# Fitting a nanobody to a greasy, charged face of acyl carrier protein

The target is the acyl carrier protein from an uncultured Mailhella species, a member of the family that ferries growing acyl chains during fatty acid synthesis. The binder is a nanobody, numbered sequentially along the chain shown. No binder here has been made or tested: structures and outcomes alike are computed.

The site poses a mixed chemical problem. Target residues Leu35, Ile38, Phe42 and Ile57 offer nonpolar surface, but Asp33, Arg37, Glu39 and Glu45 lie among them. A binder must cover the grease without leaving charges badly matched.

Target sequence: MNKEKQVYSLLSDILGKDAEYLKSHASETGLWDSLKRIELVFALEEQFEVTFSPAQIAELKTVQNILDIVGKA

Starting nanobody: QVQLVESGGGSVQAGGSLRLSCAASGYTPGINMMAWFRQAPGKGDERVAVIVVFDGRTNYADSVKGRFTISQDNAKNTVYLQMNSLKPEDTALYYCASLILDDEYGDSYNWGQGTQVTVSS

Structure prediction before any mutation:
Amino acid sequence: MNKEKQVYSLLSDILGKDAEYLKSHASETGLWDSLKRIELVFALEEQFEVTFSPAQIAELKTVQNILDIVGKA
Amino acid sequence: QVQLVESGGGSVQAGGSLRLSCAASGYTPGINMMAWFRQAPGKGDERVAVIVVFDGRTNYADSVKGRFTISQDNAKNTVYLQMNSLKPEDTALYYCASLILDDEYGDSYNWGQGTQVTVSS
């Protein structure tokens, strides 16, 4: 499974929204609050074996932000 | 604004222990996460440990698991890094970071200036 598909699967599990909804809303903010963002940080770090800097955590506001960061790791 | 001051660095022999402290001041009630990073000469930054302030959840870099422990004392607005079984590879500038994630007022993060840890063989 490529990183993009893995990201959508993870987000779908954590947020309770299907992957097609998340794809159509990939540039939207507000899909998660700050507490959910912390959950996403820990889940993404475990799944992709990466470590986010404070600046990167601050950028985790949209699905596209996650895709951009994970794709570069 | 949050201000961070690290202390506790120094020189030790391999196998030794040190305890670092990071004291936070300023707008500390908004801090969601605190972390320790290190920068060794010629290397990029490595996040060593992180703690979620409100629930105490932690995570560690694989290179330090089982040897380092992050903890907090919320009454003192301070986080600690207990470093045991130190190796020469642990030699680095250690600095802490604070992260505020605010849905209404925006996010911010702050860095301390760091404290040097040197581990000799």

In the starting model, binder residues Met33 and Val52 pack on target Ile38 and Phe42, while Arg47 forms a salt bridge with Glu45. CDR3 supplies Leu99, Leu101, Asp103, Asp107 and Tyr109.

## A97K

Ala97 sits in CDR3 and makes no steady contact with the target. What does a long, positively charged side chain do here?

Result: The substitution ranks worse, and the starting nanobody remains the best design so far. Lys97 has no reliably modelled position, so no new contact can be claimed. Its added size and charge may be hard to accommodate, though the contacts cannot confirm this.

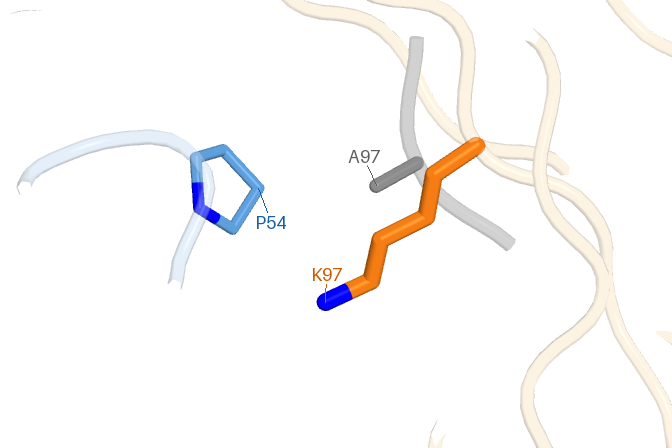
Close-up of A97K near target Pro54, with the old side chain gray, the new one orange and the target's residues blue. These views use one predicted model apiece and draw its polar contacts as dashes; the text follows the consensus of the predictions, so the two can differ.

## R57G/L99F

Arg57 in CDR2 packs on target Phe42, and Leu99 in CDR3 packs on Ile57. What if the first loses its side chain and the second becomes aromatic?

Result: The pair is a far poorer predicted binder and is dropped. Neither new residue is placed with confidence. Glycine has no side chain with which to cover Phe42, which probably hurts, but the two effects cannot be separated.

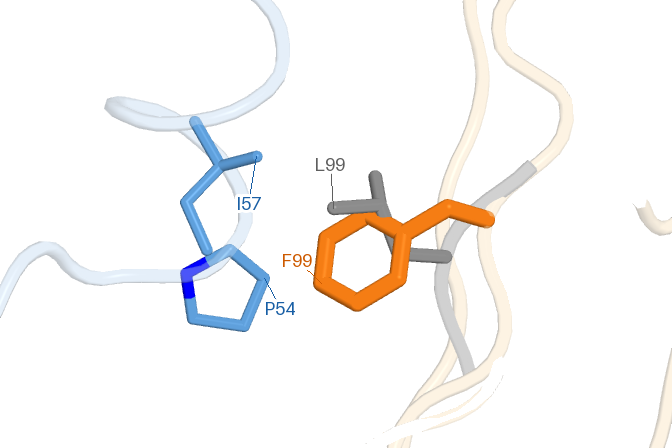
Close-up of L99F, with target residues Pro54 and Ile57.

## L101P

Leu101, in CDR3, packs on target Arg37, Ile38 and Ile57. Can proline replace it?

Result: No; the substitution is predicted to be strongly deleterious, and the best design so far is unchanged. The model gives Pro101 no dependable position. Proline is smaller and stiffens the backbone, so it may disturb the loop as well as the packing.

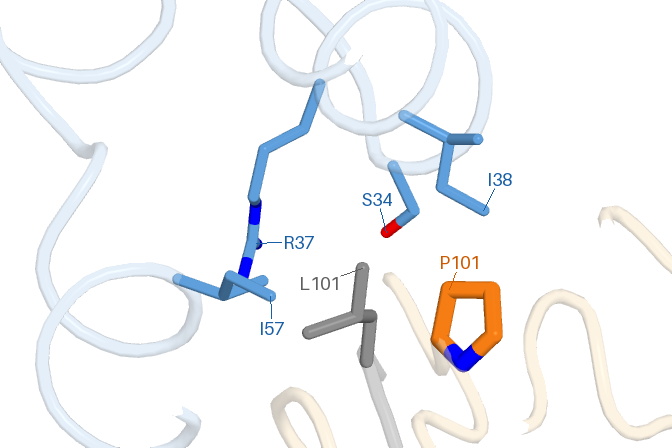
Close-up of L101P, with target residues Ser34, Arg37, Ile38 and Ile57.

## D103S

Asp103, in CDR3, packs on target Asp33 and Ser34. It hydrogen-bonds to Ser34's side chain and backbone, yet its negative charge lies close to that of Asp33. Does an uncharged serine do better?

Result: Serine ranks worse and is not kept. Its pose is uncertain. The likely cost is the loss of aspartate's hydrogen bonding to Ser34, which seems to outweigh any relief from the like charges.

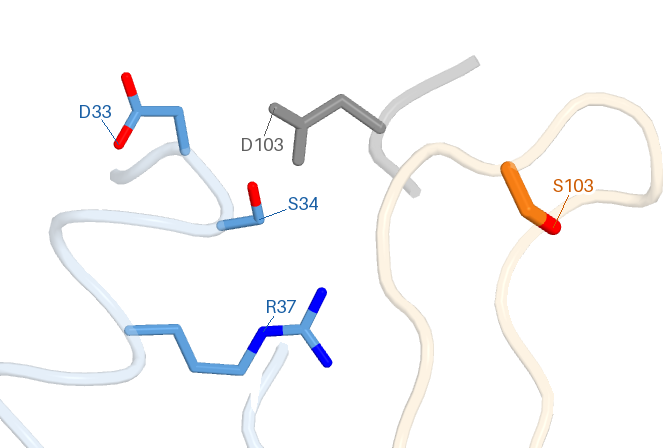
Close-up of D103S, the variant laid onto the earlier design's pose, with target residues Asp33, Ser34 and Arg37.

## V50L

Val50, in CDR2, makes only a marginal approach to target Phe42. What does a slightly longer nonpolar side chain change?

Result: V50L is a better predicted binder and becomes the best design so far. Leu50 now packs on Phe42, and binder Ile31 gains contacts with Ser34, Leu35 and Ile38. Met33 loses Ile38 and Leu101 loses Ile57. The extra nonpolar reach toward Phe42 is a plausible reason for the gain.

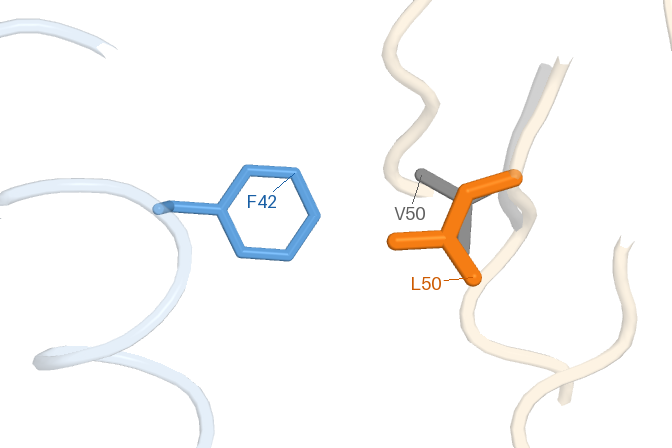
Close-up of V50L, with target residue Phe42.

## D103S, now alongside Leu50

The CDR3 serine returns in the new background, where Asp103 has the same contacts as before. Does Leu50 alter the answer?

Result: The substitution is again predicted to be harmful, and Asp103 stays. Ser103 makes no steady target contact, and Ile31 loses its three. Met33 regains Ile38, Leu101 regains Ile57, and Tyr109 reaches Ala58, but these gains apparently do not make up for aspartate's lost hydrogen bonds.

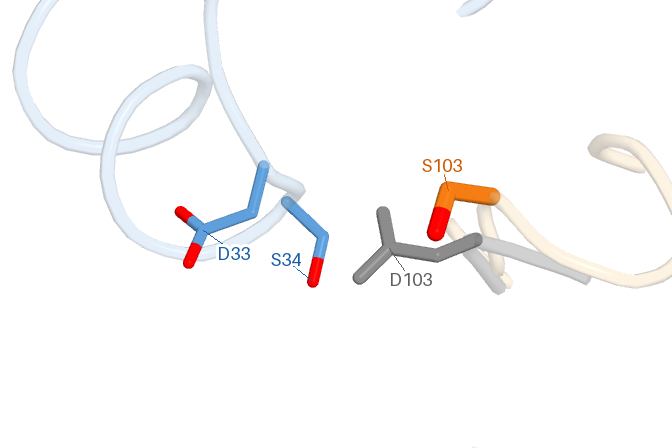
Close-up of D103S, with target residues Asp33 and Ser34.

## L101F

Leu101 now packs on target Ser34, Arg37 and Ile38. Would a larger, aromatic side chain at this CDR3 position cover more?

Result: It does cover more, yet it ranks worse and is set aside. Phe101 keeps all three contacts and adds Ile57, while Met33 gains Ile38. Ile31, however, loses Ser34, Leu35 and Ile38. The larger ring may force a less favorable arrangement nearby.

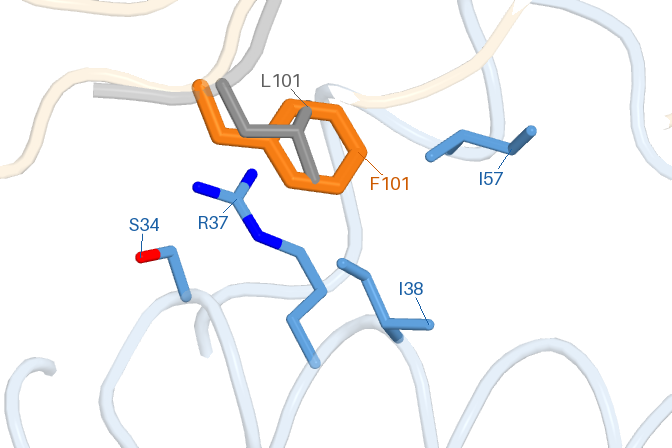
Close-up of L101F, with target residues Ser34, Arg37, Ile38 and Ile57.

## R57Y

In the current best design, Arg57 of CDR2 packs on target Phe42 and forms a salt bridge with Glu39. Can tyrosine take over?

Result: R57Y is a poorer predicted binder, so Arg57 remains. Tyr57 still packs on Phe42 but, being uncharged, cannot keep the salt bridge, which is the probable cost. Ile31 also loses its contacts, while Met33 gains Ile38 and Leu101 gains Ile57.

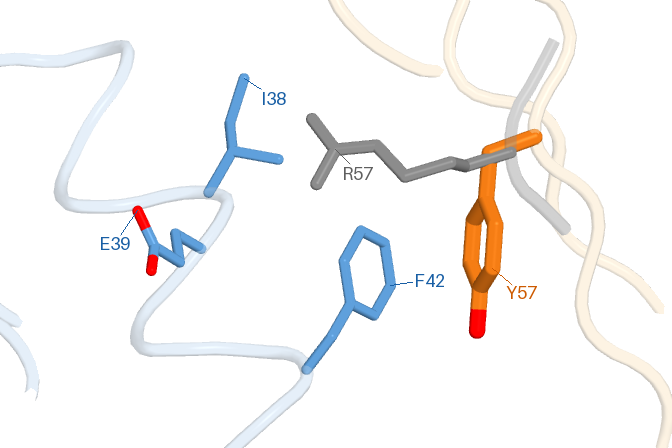
Close-up of R57Y, with target residues Ile38, Glu39 and Phe42.

## D103H

Asp103 still faces target Asp33 and Ser34. What if this CDR3 residue becomes histidine, which is larger and not negatively charged?

Result: The substitution ranks far worse and is rejected. His103 holds no steady contact, so aspartate's hydrogen bonds to Ser34 vanish. Leu101's backbone forms one to Ser34 instead, and Met33 gains Ile38, but Ile31 loses its contacts. As with serine, losing aspartate's polar contacts is the likely problem.

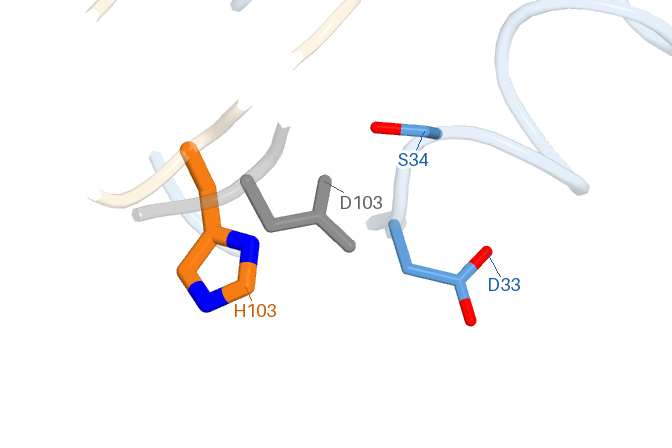
Close-up of D103H, with target residues Asp33 and Ser34.

## L99I

Leu99, in CDR3, packs on target Pro54 and Ile57. Does isoleucine, of equal size but branched differently, matter?

Result: L99I is predicted to be beneficial and is carried forward. Ile99 touches the same two residues. Met33 and Leu101 both gain Ile57, while Ile31 loses Ser34, Leu35 and Ile38. The changed shape may favor the packing around Ile57, though the mixed contacts explain the gain only in part.

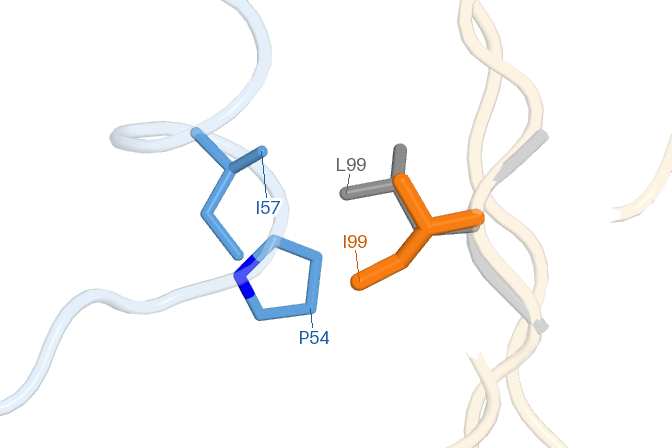
Close-up of L99I, with target residues Pro54 and Ile57.

## Y109V

Tyr109, near the end of CDR3, packs on target Pro54 and Ala55. Is a small nonpolar side chain enough?

Result: Valine ranks worse, and Tyr109 is retained. Val109 keeps Pro54 but loses Ala55, and Ile99 loses Ile57, although Asp107 gains Ala58. Valine is probably too small to replace tyrosine's broad aromatic surface.

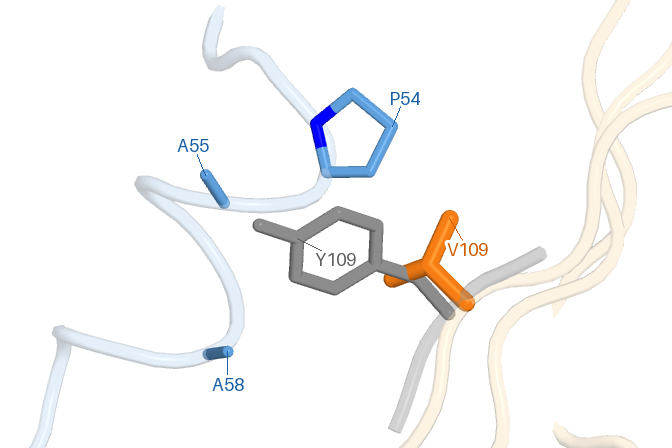
Close-up of Y109V, with target residues Pro54, Ala55 and Ala58.

## L50F/L101W

Leu50 in CDR2 packs on target Phe42; Leu101 in CDR3 packs on Arg37, Ile38 and Ile57. Can both become large aromatics?

Result: Together they make a far poorer predicted binder, and both leucines stay. Neither aromatic side chain has a trustworthy position. Excess bulk is a reasonable suspicion, but this design cannot say which substitution does more damage.

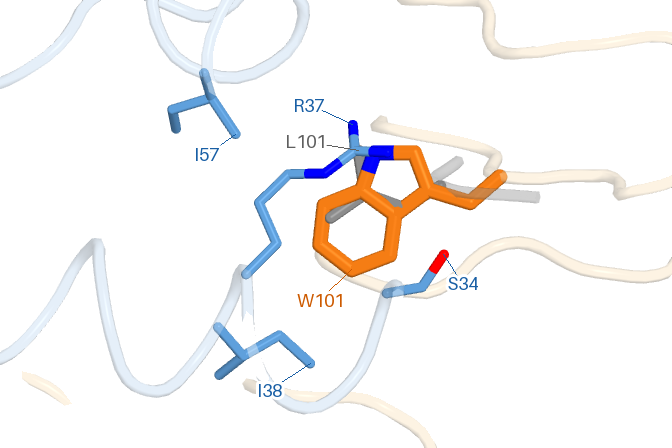
Close-up of L101W, with target residues Ser34, Arg37, Ile38 and Ile57.

## N59M/I100E

Asn59, in CDR2, packs on target Phe42 and hydrogen-bonds to Glu45. Ile100, in CDR3, has no steady contact. What if they become methionine and glutamate?

Result: The pair ranks better and becomes the best design so far. Met59 gives up the hydrogen bond but packs on both Phe42 and Glu45. Glu100 still touches nothing steadily, and Asp107 gains Ala58. Methionine's longer nonpolar chain may help, but the pair's benefit cannot be assigned to either residue alone.

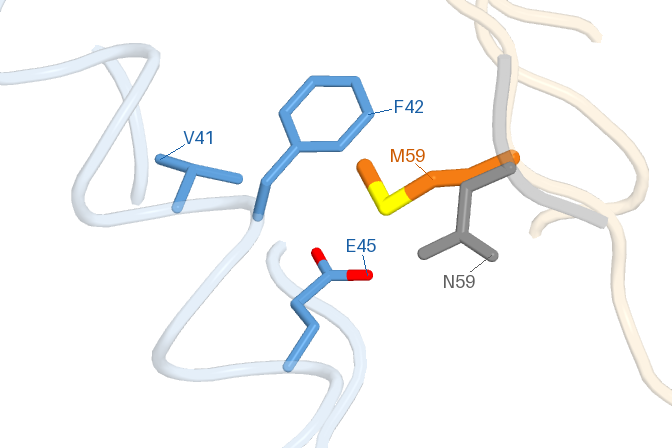
Close-up of N59M, with target residues Val41, Phe42 and Glu45.

## L50H

Leu50 packs on target Phe42 from CDR2. Will a polar, ring-bearing histidine serve there?

Result: L50H is predicted to be severely harmful and goes no further. His50 has no settled pose, so the packing on Phe42 can no longer be counted on. A more polar side chain probably suits this greasy contact poorly.

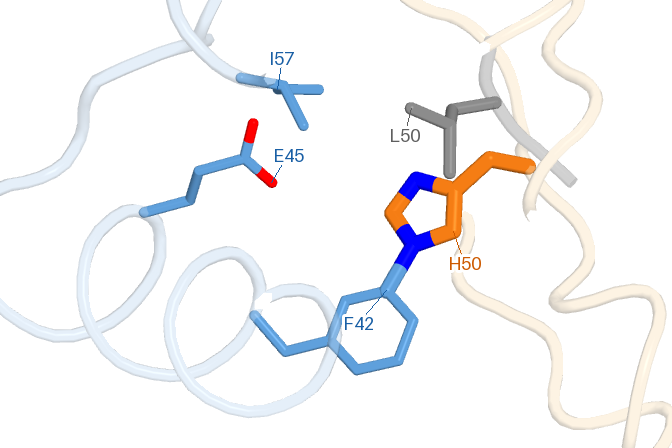
Close-up of L50H, with target residues Phe42, Glu45 and Ile57.

## M59N/I99L

Met59 packs on target Phe42 and Glu45; Ile99 packs on Pro54 and Ile57. What happens when both return to their starting identities while Glu100 remains?

Result: The double substitution is a poorer predicted binder and is not adopted. Asn59 hydrogen-bonds to Glu45 but loses Phe42. Leu99 keeps its contacts, while Asp107 loses Ala58. Reduced nonpolar cover on Phe42 may contribute, but the two changes remain entangled.

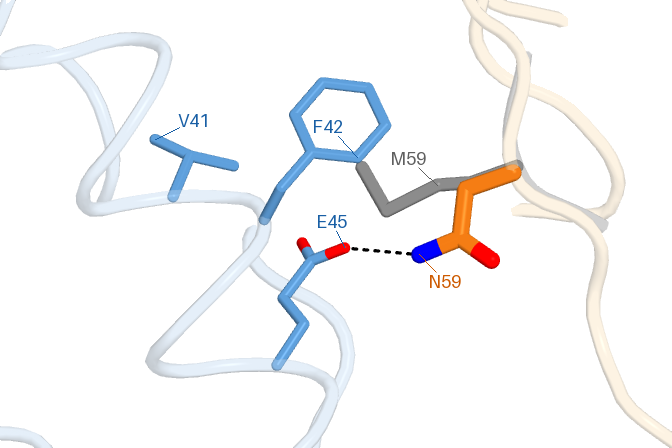
Close-up of M59N, with target residues Val41, Phe42 and Glu45.

## D107N

Asp107, in CDR3, forms salt bridges with target Arg37 and Lys61 and packs on Ala58. Can a neutral amide replace the charge?

Result: Yes; D107N ranks better and is the new best design so far. Asn107 loses both salt bridges, but its side chain hydrogen-bonds to Ala58's backbone and still packs on that residue. Ala97 also gains Pro54. The new hydrogen bond may compensate for the lost charge pairing, though the contacts alone do not prove it.

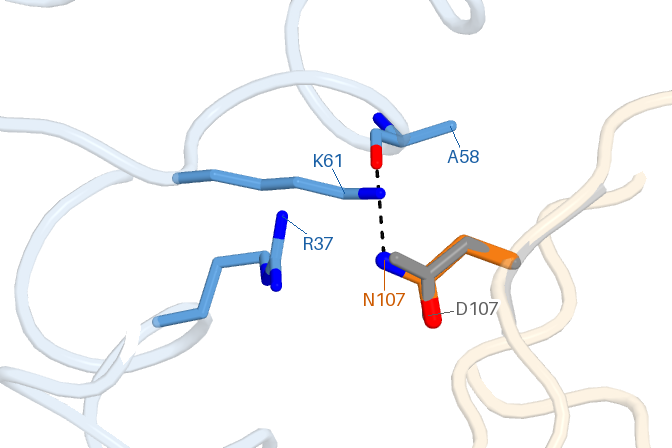
Close-up of D107N, with target residues Arg37, Ala58 and Lys61.

## N107T

Asn107 now packs on target Ala58 and hydrogen-bonds to its backbone. Does threonine, also polar but without the amide, suffice?

Result: Threonine is predicted to be deleterious, leaving Asn107 in place. Thr107 still packs on Ala58 but lacks the hydrogen bond, a likely reason for the decline. Tyr109's new contact with Ala58 does not rescue the design.

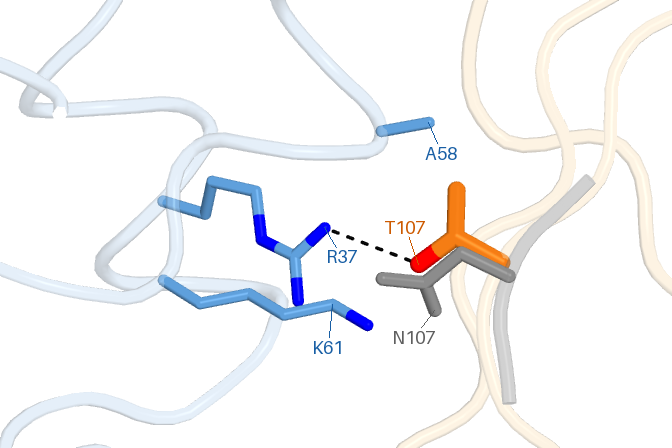
Close-up of N107T, with target residues Arg37, Ala58 and Lys61.

## D102L

Asp102, in CDR3, comes only marginally near target Ser34. Is this position free to become nonpolar?

Result: No; D102L ranks far worse and is discarded. Leu102 has the same marginal approach to Ser34, so the contacts do not explain the large drop. Replacing a charged residue with a greasy one might affect the loop itself, but that is only a possibility.

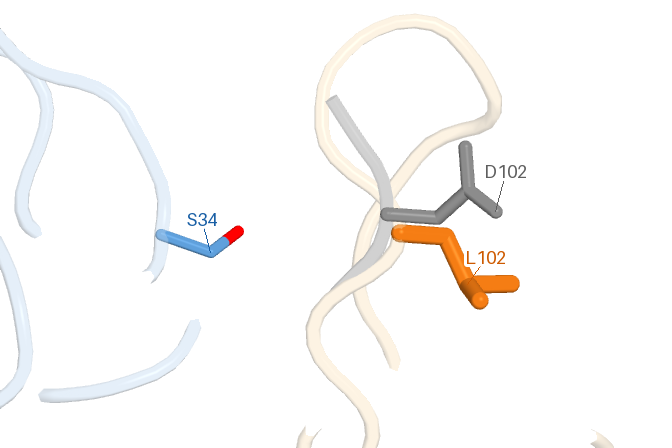
Close-up of D102L, with target residue Ser34.

## The final design

The overall best is the D107N design, which combines V50L, N59M, L99I, I100E and D107N. It ranks far better than the starting nanobody, and its interface is modelled with confidence.

Final nanobody: QVQLVESGGGSVQAGGSLRLSCAASGYTPGINMMAWFRQAPGKGDERVALIVVFDGRTMYADSVKGRFTISQDNAKNTVYLQMNSLKPEDTALYYCASIELDDEYGNSYNWGQGTQVTVSS

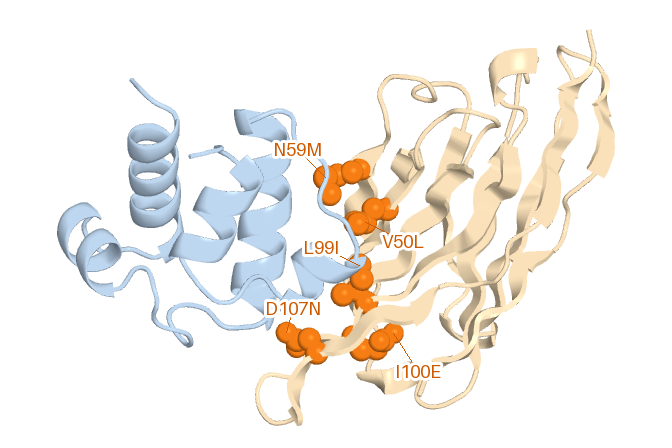
The whole final complex, target pale blue and binder pale orange, with side chains that differ from the start as orange spheres.

## What this target wants from a binder

The predictions favor a medium-sized nonpolar side chain at binder position 50, where leucine covers target Phe42 better than valine and histidine fares badly. Leucine also suits position 101: proline and phenylalanine each rank worse there. Large aromatics at both positions together fail, without showing which is at fault. Isoleucine is preferred to leucine at 99, beside Pro54 and Ile57, and tyrosine to valine at 109, beside Pro54 and Ala55.

Polar needs are specific. Position 103 favors aspartate, which hydrogen-bonds to Ser34 despite nearby Asp33; serine and histidine both lose out. Position 57 favors arginine, which pairs with Glu39 and covers Phe42. At 107, asparagine outranks both aspartate and threonine, so a hydrogen bond to Ala58's backbone appears more useful here than charge alone.

Methionine at 59 looks promising over Phe42 and Glu45, but it was only ever tested with another change, and the value of Glu100 is equally unresolved. The predictions advise against lysine at 97 and leucine at 102, even though neither original residue had a firm contact when it was replaced. A quiet position is not necessarily a free one.